# Fitting an antibody Fv to a helical DUF4351 surface

The surface covered by the binder lies on a DUF4351 domain-containing protein from Streptosporangiales. It consists mainly of helices, mixing charged and hydrophobic side chains, together with a short loop near the C terminus. Every structure and binding effect described here is computed, not measured.

Target sequence: MASRTYEYKSEFARKYVAEGEARGEARGEARGMAKVILRAMAARGVAVSEEVRERIASCTSIDQLEAWGDRVAFVDSAEELFD

Starting Fv: VH: QVQLVQSGAEVKKPGSSVKVSCKASGGDFSKRSIGWVRQAPGQGLEWVGSVFMGSGKANYARKFQGRVTITADKSSNIAYMELTSLRFEDTAVYYCARLAAGGYPDPGGEIVGGKSVWGQGTTVTVSS VL: QSALTQPPSASGSPGQSVTISCTGTYNDPGPIRLASWYQQHAGKVPKLMIFEAKNRPSGVPDRFSGSKSGNTASLTVSGLQAEDEADYYCSSLDLKERAVVFGGGTKLTVL

The predicted pose of the binder on its target:
């Protein structure tokens, strides 16, 4: 209730804040998924090159991270994730 | 809408083989795995194996190694599970499923990923 | 081999909360972070309730929540309702065996 008038007056600033929050939250989710994938590989003792680690860690596509997550327990090498 | 549709029920004799199909539709499965899970009457869920639709690479539960072959035809989006040397204990409902792995809620509402899709099940009865 | 241990049964009265545990046989928090929970009513196919230990798919009521601590994942059903009476299975990965593992299942009874 109290913020309704201020919301209208700061609509432009609120829009930029909301976009920043949404982008940050989506990136946080992707980073969390990437961490789970990398931890699973480490637990399996699968060698992960720095190049592969960075590729996984920097991925922002949720669909791609899901696909890698589906396979991380089953691949013979880290590179196989990228087939 | 993603769907998994399985082949019909089978009645088999001990020592024979069964091949169950699972057709995936309503999406791109080339980067997805299809798992096979069975459930004997009154029992829990038991993973049999999985196949990556993109390459046809399969993994099997140790219990079924040597008796199960799981394959993929990615051009038609069909996965198959073949179980050989059937025993009475293999009597079960066999499900294909896109098992949950990965995915997080979208901060703005709808969950992206995390969808579980199960076929309707194929009853395999091993009877003499 | 690694197994997921669940209590065989759990029960509660309408409106109460019930927690079902799922414990791995080795101290590896990675697999528990990947844990999923499935609900299965008699004669129906399983339904995903929780994935990656704590996330709810679209359409699952928020009275279903997941958590993890150490090598144990937990499913909590709050505000228990009659339709929550079902079998509940946890599932995760056995990274050593390269396998998906299901717990033995918990029959939840609403009294």
């Amino acid at each position: 209730m109290a913020s309704r008038t201020y919301e209208y007056k700061s609509e432009f600033a609120r829009k930029y804040v909301a976009e920043g929050e949404a982008r940050g939250e989506a990136r946080g989710e992707a980073r969390g998924m990437a961490k789970v994938i990398l931890r699973a590989m480490a637990a399996r003792g699968v060698a992960v090159s720095e190049e592969v680690r960075e590729r996984i860690a920097s991925c922002t596509s949720i669909d791609q991270l899901e696909a890698w997550g589906d396979r991380v327990a089953f691949v013979d090498s880290a590179e196989e994730l990228f087939d | 809408q993603v769907q998994l549709v399985q082949s019909g029920a089978e009645v088999k004799k001990p020592g024979s083989s069964v091949k169950v199909s699972c057709k995936a539709s309503g999406g791109d499965f080339s980067k997805r795995s299809i798992g096979w899970v069975r459930q004997a009457p009154g029992q829990g869920l038991e993973w049999v194996g999985s196949v990556f639709m993109g390459s046809g690479k399969a993994n099997y539960a140790r219990k079924f190694q040597g008796r199960v072959t799981i394959t993929a035809d990615k051009s038609s989006n069909i996965a198959y599970m073949e179980l050989t040397s059937l025993r009475f204990e293999d009597t079960a409902v066999y499900y294909c499923a896109r098992l949950a792995a990965g995915g997080y809620p979208d901060p703005g509402g709808e969950i992206v990923g995390g969808k579980s899709v199960w076929g309707q099940g194929t009853t395999v009865t091993v009877s003499s | 081999q690694s197994a997921l241990t669940q209590p065989p049964s759990a029960s509660g009265s309408p409106g109460q909360s019930v927690t079902i545990s799922c414990t791995g046989t080795y101290n590896d928090p990675g697999p528990i972070r990947l844990a999923s929970w499935y609900q299965q009513h008699a004669g129906k196919v399983p339904k995903l309730m929780i994935f990656e230990a704590k996330n709810r798919p679209s359409g699952v009521p928020d009275r279903f929540s997941g958590s993890k601590s150490g090598n144990t994942a937990s499913l909590t059903v709050s505000g228990l309702q009659a339709e929550d009476e079902a079998d509940y299975y946890c599932s995760s990965l056995d990274l050593k065996e390269r396998a998906v593992v299901f717990g033995g299942g918990t029959k939840l009874t609403v009294l």

Residues are numbered sequentially along each chain, without an antibody numbering scheme. Binder residues are labelled heavy-chain or light-chain, and unlabelled residues belong to the target. Each mutant is built from and compared with the incumbent, the best design so far. The first incumbent is the starting Fv, which has no reliably modelled pose.

## 1. Light-chain R33T and L93I

These substitutions remove a charge from CDR-L1 and move a side-chain branch in CDR-L3. Neither original residue has assignable contacts.

Predicted binding is on par with that of the incumbent, which stays. Light-chain Ile93 rests against Ala73, while light-chain Thr33 finds no consistent partner.

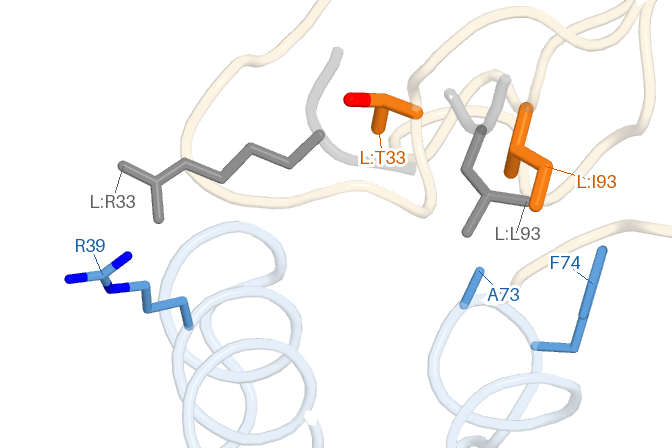
Light-chain L93I and R33T are shown with old side chains in gray, new ones in orange, and target Arg39, Ala73 and Phe74 in blue. Throughout, dashed lines are the polar contacts of just the one model drawn; the text goes by what most predictions agree on, which may be fewer bonds.

## 2. Heavy-chain P107H and light-chain L95W

Aromatic side chains enter CDR-H3 and CDR-L3, again at positions whose contacts are unknown.

The pair essentially leaves predicted binding as it was, and is not kept. The mutant also lacks a reliable pose, so it offers no structural explanation.

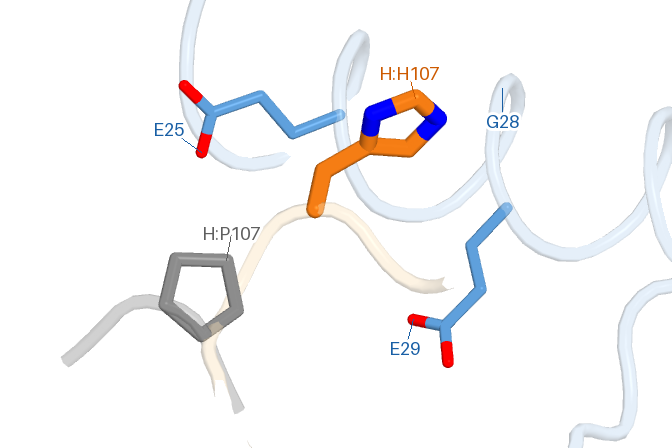
Heavy-chain P107H is shown near Glu25, Gly28 and Glu29, with the old binder laid onto the new pose.

## 3. Light-chain R33Y and E52R

Tyrosine replaces arginine in CDR-L1, and a charge is reversed in CDR-L2. The original residues have no defined partners.

The mutant's predicted binding outperforms the incumbent's, and it becomes the new incumbent. Light-chain Tyr33 packs against Val36. Light-chain Arg52 lies against Glu29 and Met33 and forms salt bridges with Glu29 and Glu66. A ring on a hydrophobic patch and a cation among acids are both plausible gains, though their shares cannot be separated.

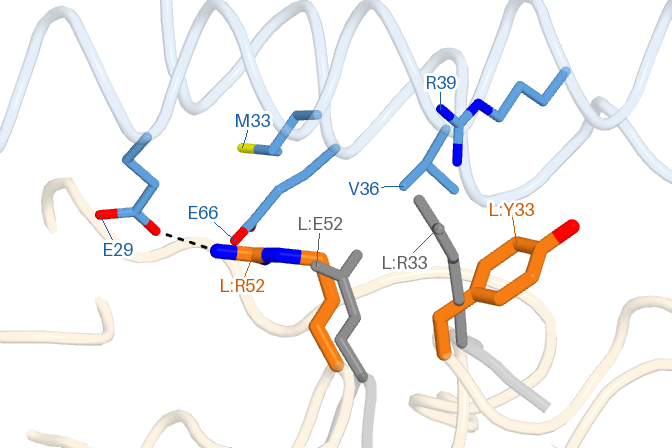
Light-chain E52R and R33Y are shown with Glu29, Met33, Val36, Arg39 and Glu66.

## 4. Heavy-chain P107E and light-chain R52E and N55R

In CDR-L2, light-chain Arg52 pairs with Glu29 and Glu66, and light-chain Asn55 grazes Glu29. Heavy-chain Pro107 has no persistent contact.

With these substitutions, affinity is predicted to decrease, and the incumbent stays. The pose shifts, light-chain Glu52 only brushes Met33, and heavy-chain Glu107 finds no partner. Light-chain Arg55 does pair with Glu29, but apparently cannot make up for the other changes.

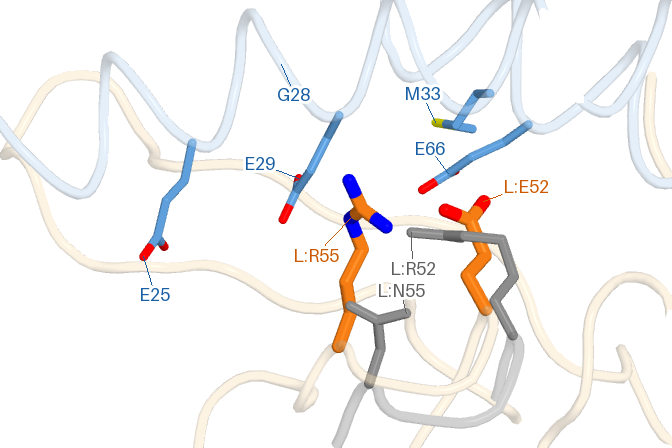
Light-chain R52E and N55R are shown with Glu25, Glu29, Met33 and Glu66.

## 5. Light-chain L95T

Light-chain Leu95, in CDR-L3, packs against Ala40 and Ala73. Threonine is shorter and more polar.

The mutant is modelled as a compromised binder and is discarded. It no longer has a reliable pose, suggesting that leucine's hydrophobic reach to these alanines helps seat the Fv.

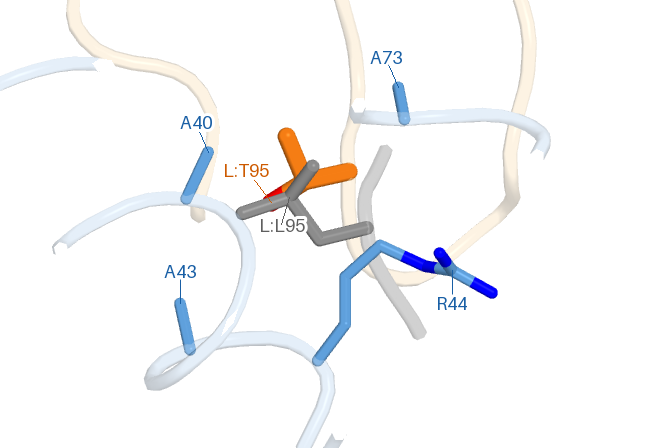
Light-chain L95T is shown with Ala40, Ala43, Arg44 and Ala73.

## 6. Heavy-chain A101F

Heavy-chain Ala101, in CDR-H3, makes no persistent contact. Phenylalanine adds a large nonpolar ring.

Predicted binding is level with that of the incumbent, which is retained. The ring merely grazes Asp70 and probably buries little surface. Elsewhere, light-chain Leu95 gains contact with Arg44, and light-chain Arg98 loses its packing against Phe74.

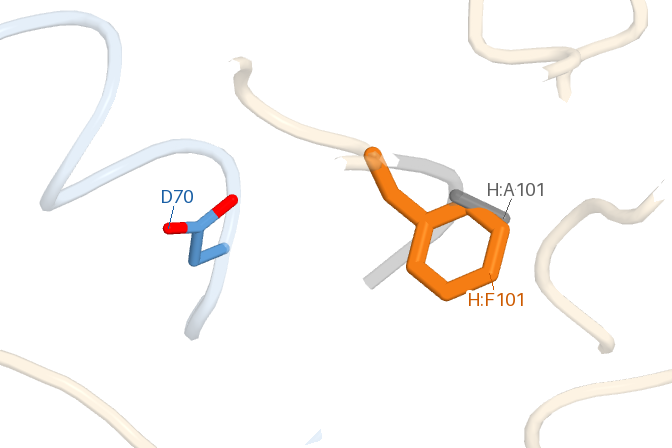
Heavy-chain A101F is shown with Asp70.

## 7. Heavy-chain F52H and A101F and light-chain G30V

Heavy-chain Phe52, in CDR-H2, packs against Arg71. Neither heavy-chain Ala101 nor light-chain Gly30, in CDR-L1, touches the target consistently.

Together the substitutions boost predicted binding, and all are carried forward. The pose shifts, and heavy-chain Phe101 now nestles among Met33, Val36, Ile37 and Gly69. Heavy-chain His52 keeps the Arg71 contact, while light-chain Val30 has no steady partner. The heavy-chain Ser33 backbone gains a hydrogen bond to Asp70, although heavy-chain Arg32 loses a salt bridge with Asp63.

Burying the ring is an attractive explanation, but A101F alone gives no predicted gain. One or both companion substitutions may enable this fit.

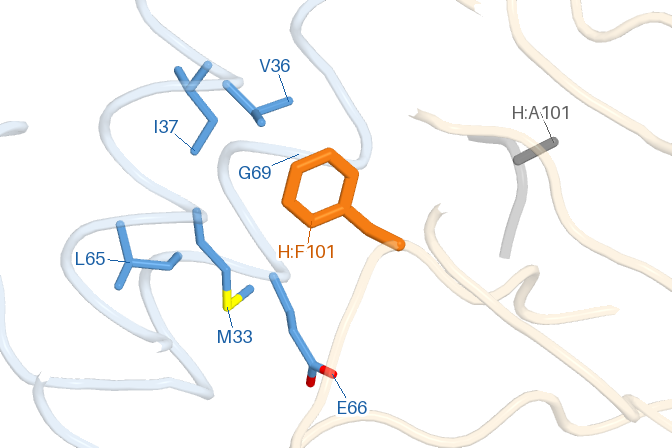
Heavy-chain A101F is shown with Met33, Val36, Ile37 and Gly69, with the old binder laid onto the new pose.

## 8. Heavy-chain F101N and Y104I

Both substitutions remove CDR-H3 rings. Heavy-chain Phe101 occupies the patch around Met33, and heavy-chain Tyr104 lies against Ala26, Glu29 and Ile62.

The mutant's predicted binding falls far short of the incumbent's. Heavy-chain Asn101 has no steady contact, and heavy-chain Ile104 only skims Gly69. The pose moves, and heavy-chain Ser33 loses its bond to Asp70. The rings probably anchor the loop, though their separate roles are unresolved.

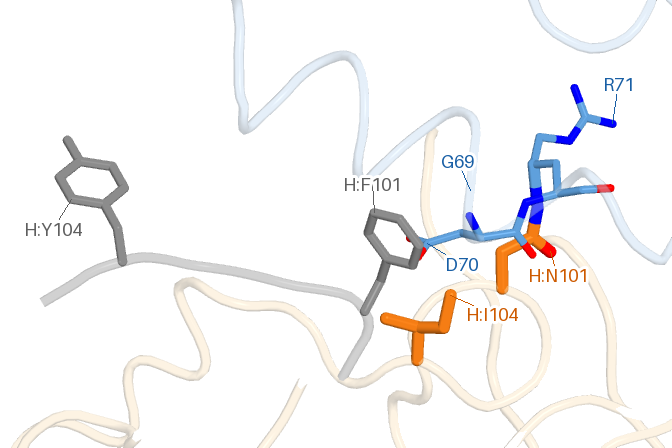
Heavy-chain Y104I and F101N are shown with Gly69, Asp70 and Arg71, with the old binder laid onto the new pose.

## 9. Heavy-chain S33D and G102N and light-chain Y33S

Heavy-chain Ser33, in CDR-H1, sits against Asp70 and bonds to it through its backbone. Heavy-chain Gly102 grazes Met33 and Glu66, and light-chain Tyr33 covers Val36 and Arg39.

Affinity is expected to decrease, so the incumbent stands. Heavy-chain Asp33 pairs with Arg71 and touches Phe74. Heavy-chain Asn102 packs against Met33 and Gly69 and hydrogen-bonds with Leu65 and Asp70, while light-chain Ser33 scarcely reaches Val36. Lost tyrosine packing, or an acid placed near Asp70, may outweigh the new bonds.

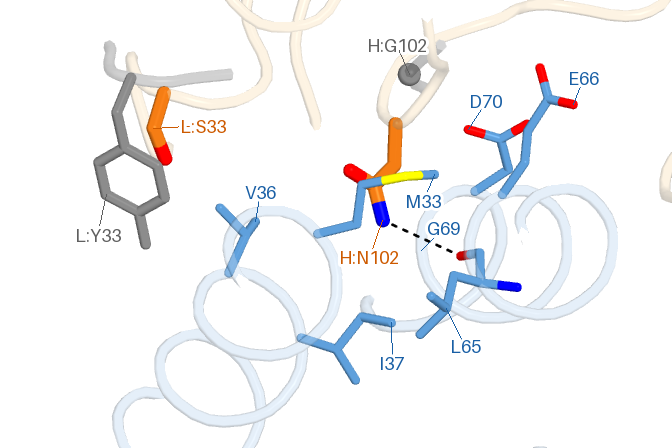
Heavy-chain G102N and light-chain Y33S are shown with Met33, Val36, Leu65, Gly69 and Asp70.

## 10. Heavy-chain Y104W and P107I and light-chain L95F

Heavy-chain Tyr104 contacts Ala26, Glu29 and Ile62, and heavy-chain Pro107 rests on Ala22. Light-chain Leu95 meets Ala40, Arg44 and Ala73. Each replacement is bulkier.

The mutant is predicted to be a weaker binder and is set aside. Heavy-chain Trp104 trades Ala26 for Met33, heavy-chain Ile107 only brushes Arg23 and Ala26, and light-chain Phe95 adds Ala43. Framework heavy-chain Trp47 loses Phe74. Extra bulk may disturb the fit, but no single substitution can be blamed.

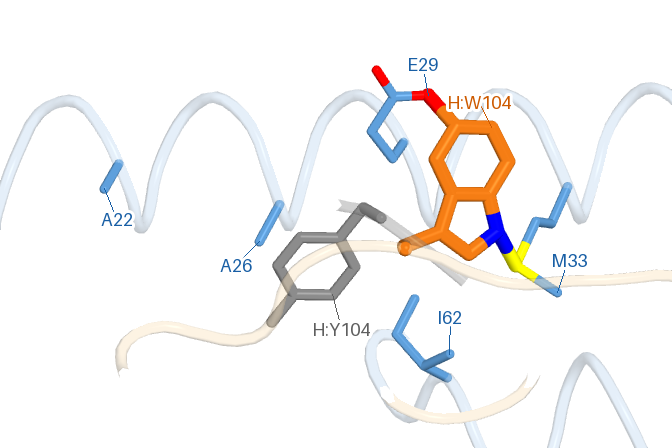
Heavy-chain Y104W is shown with Ala26, Glu29, Met33 and Ile62.

## 11. Heavy-chain N59R and light-chain L34A

Heavy-chain Asn59, in CDR-H2, packs against Phe74, and light-chain Leu34, in CDR-L1, against Val36.

Predicted binding is far worse than that of the incumbent. Heavy-chain Arg59 retains Phe74, but light-chain Ala34 loses Val36. Despite new light-chain contacts elsewhere, hydrogen bonds from heavy-chain Ser33 to Asp70 and heavy-chain Lys57 to Phe74 disappear. A gap beside Val36 or crowding near Phe74 could be responsible.

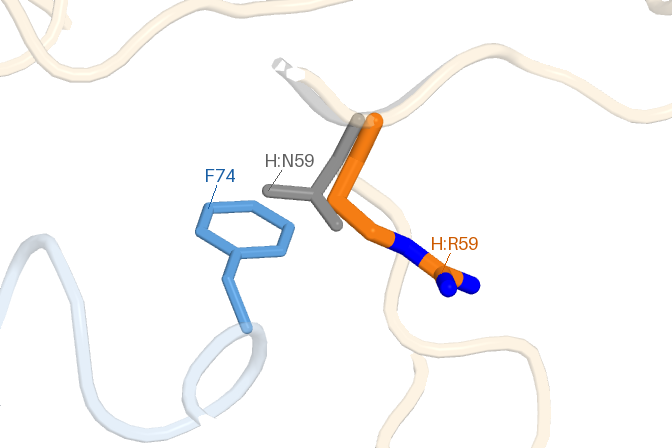
Heavy-chain N59R is shown with Phe74.

## 12. Heavy-chain G54S and Y104L and light-chain L95V

Heavy-chain Gly54, in CDR-H2, has no steady contact. Heavy-chain Tyr104 reaches Ala26, Glu29 and Ile62, and light-chain Leu95 spans Ala40, Arg44 and Ala73.

These substitutions sharply reduce predicted binding and are dropped. Heavy-chain Ser54 remains without a partner. Heavy-chain Leu104 packs against Glu29, Met33, Ile62 and Leu65 but loses Ala26. Light-chain Val95 touches Ala43 and Arg44 only. As with threonine, a short side chain here may fail to bridge Ala40 and Ala73.

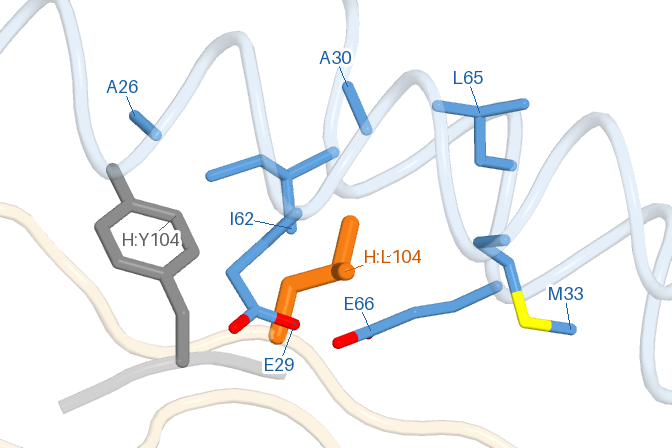
Heavy-chain Y104L is shown with Ala26, Glu29, Met33, Ile62 and Leu65.

## 13. Heavy-chain H52K, L99S and G103D

Heavy-chain His52 lies against Arg71. In CDR-H3, heavy-chain Leu99 grazes Asp70, and heavy-chain Gly103 skims Glu29, Met33, Ile62 and Glu66.

In predicted binding, the mutant greatly underperforms the incumbent. No reliable pose remains, so contacts cannot explain the result. Repulsion is plausible, since lysine is introduced beside Arg71 and aspartate beside glutamates.

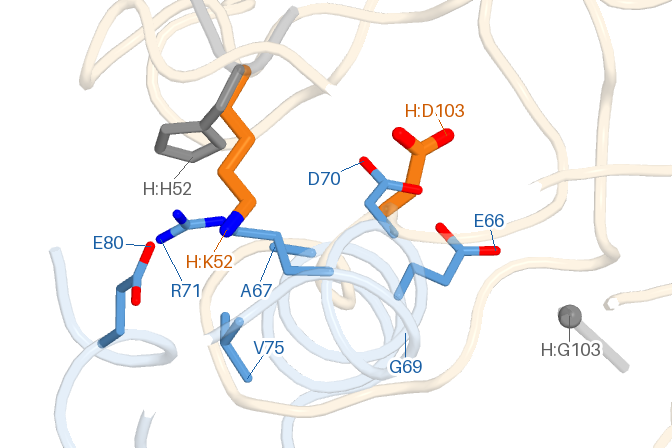
Heavy-chain H52K and G103D are shown with Glu66, Asp70 and Arg71, with the mutant laid onto the incumbent's pose.

## 14. Heavy-chain S116D

Heavy-chain Ser116, near the end of CDR-H3, has no persistent target contact. Aspartate adds a negative charge.

Affinity is predicted to increase greatly, and the mutant becomes the incumbent. Heavy-chain Asp116 makes no steady contact either. However, heavy-chain Phe101 gains packing against Leu65 and Glu66, plus a backbone hydrogen bond to Glu66. Heavy-chain Arg32 loses its Glu66 salt bridge, and heavy-chain Lys57 its packing against Glu80. The effect appears indirect, perhaps through the shape of CDR-H3.

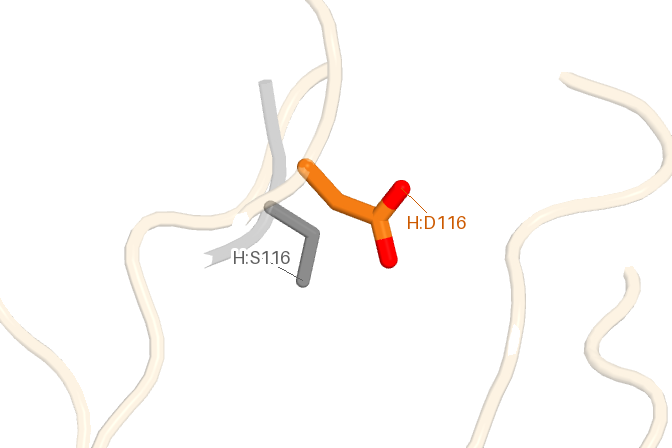
Heavy-chain S116D is shown, with no target residue close enough to be drawn.

## 15. Heavy-chain H52F and D116S and light-chain Y33R

All three substitutions restore starting residues. Heavy-chain His52 touches Arg71, heavy-chain Asp116 has no partner, and light-chain Tyr33 covers Val36 and Arg39.

The mutant is modelled as a severely compromised binder and is rejected. Heavy-chain Phe52 still meets Arg71, heavy-chain Ser116 remains out of contact, and heavy-chain Ser33 loses its Asp70 bond. Light-chain Arg33 brings positive charge close to Arg39. That repulsion probably compounds the cost of undoing S116D.

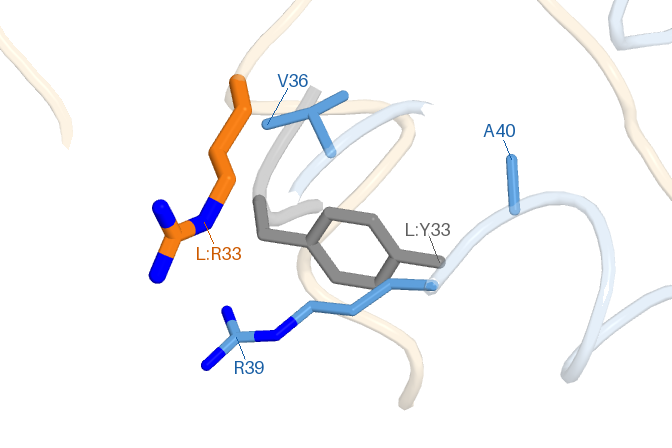
Light-chain Y33R is shown with Val36, Arg39 and Ala40.

## 16. Light-chain R98G

Light-chain Arg98, in CDR-L3, packs against Phe74, hydrogen-bonds to its backbone and forms a salt bridge with Asp76. It also lies near the like-charged Arg44.

Predicted binding is worse than that of the incumbent, which stays. Light-chain Gly98 only brushes Ala73, and heavy-chain Trp47 loses Phe74. The arginine's hold on the target loop seems worth more than any repulsion from Arg44.

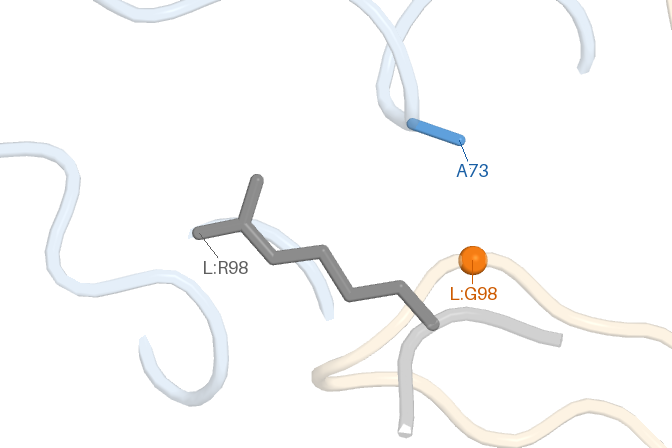
Light-chain R98G is shown with Ala73, with the old binder laid onto the new pose.

## 17. Heavy-chain S33D

This substitution now appears alone. Heavy-chain Ser33 packs against Asp70 and hydrogen-bonds to it through its backbone.

The change greatly reduces predicted binding and is not kept. Heavy-chain Asp33 again pairs with Arg71, but the serine's Asp70 contacts vanish. Neighbouring heavy-chain Arg32 loses its packing against Glu66, Ala67 and Asp70, although heavy-chain Phe101 gains contact with Asp70. Repulsion from Asp70 probably displaces CDR-H1, costing more than the salt bridge returns.

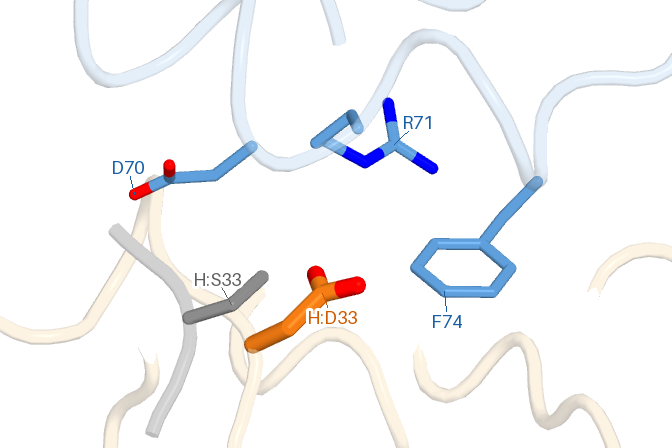
Heavy-chain S33D is shown with Asp70, Arg71 and Phe74.

## 18. Heavy-chain L99G, F101Y and Y104V

Heavy-chain Leu99 grazes Asp70, and heavy-chain Tyr104 rests on Ala26 and Ile62. Heavy-chain Phe101 sits among Met33, Val36, Ile37, Leu65, Glu66 and Gly69.

The mutant's predicted binding falls far below that of the incumbent. Heavy-chain Gly99 still grazes Asp70, but heavy-chain Tyr101 retains only Gly69, and heavy-chain Val104 has no steady contact. Heavy-chain Gly103 loses its backbone bond to Glu29. The added hydroxyl may suit the hydrophobic patch poorly, though the other substitutions could also unseat the loop.

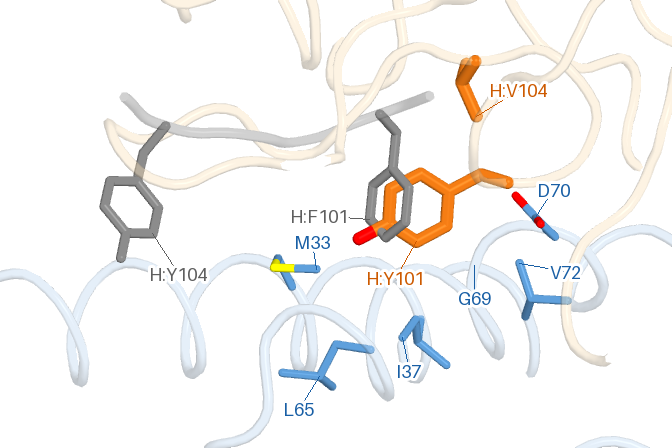
Heavy-chain F101Y and Y104V are shown with Met33, Ile37, Leu65 and Gly69, with the old binder laid onto the new pose.

## The resulting design

The best design is mutant 14, which carries heavy-chain F52H, A101F and S116D and light-chain G30V, R33Y and E52R. It has a confidently modelled interface and is predicted to bind far better than the starting Fv.

Final Fv: VH: QVQLVQSGAEVKKPGSSVKVSCKASGGDFSKRSIGWVRQAPGQGLEWVGSVHMGSGKANYARKFQGRVTITADKSSNIAYMELTSLRFEDTAVYYCARLAFGGYPDPGGEIVGGKDVWGQGTTVTVSS VL: QSALTQPPSASGSPGQSVTISCTGTYNDPVPIYLASWYQQHAGKVPKLMIFRAKNRPSGVPDRFSGSKSGNTASLTVSGLQAEDEADYYCSSLDLKERAVVFGGGTKLTVL

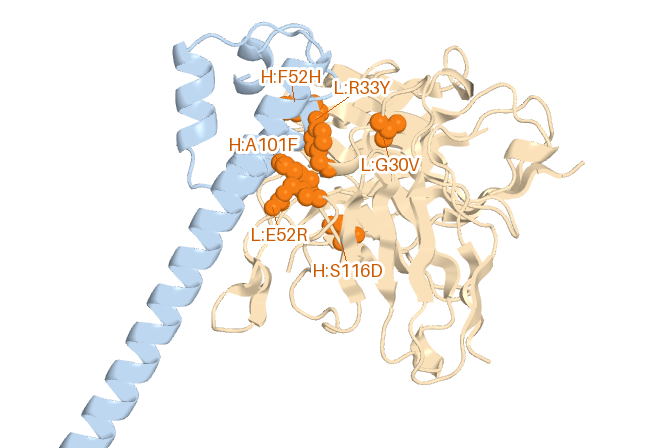
The whole complex is shown with the target in pale blue, the binder in pale orange, and side chains that differ from the start as orange spheres.

## What the target asks of a binder

The predictions favor a nonpolar ring at heavy-chain 101, seated among Met33, Val36, Ile37 and Leu65, with heavy-chain Tyr104 against Ala26 and Ile62. Between them, heavy-chain Gly102 and Gly103 offer backbone bonds to Glu66 and Glu29. Light-chain Tyr33 and Leu34 cover Val36, and light-chain Leu95 bridges Ala40 and Ala73. Many of these preferences come from combined substitutions and remain tentative.

Around this core, the models favor arginines facing acids: light-chain Arg52 with Glu29, light-chain Arg98 with Asp76, and heavy-chain Arg32 with Asp70. They also favor small, neutral serine at heavy-chain 33, and aspartate at heavy-chain 116 despite its lack of direct contact.

The predictions argue against an acid beside Asp70, a short polar residue at light-chain 95, removal of the light-chain Arg98 side chain and, less certainly, a cation beside Arg39 or loss of the CDR-H3 rings. A new salt bridge is not enough when the surrounding packing is lost.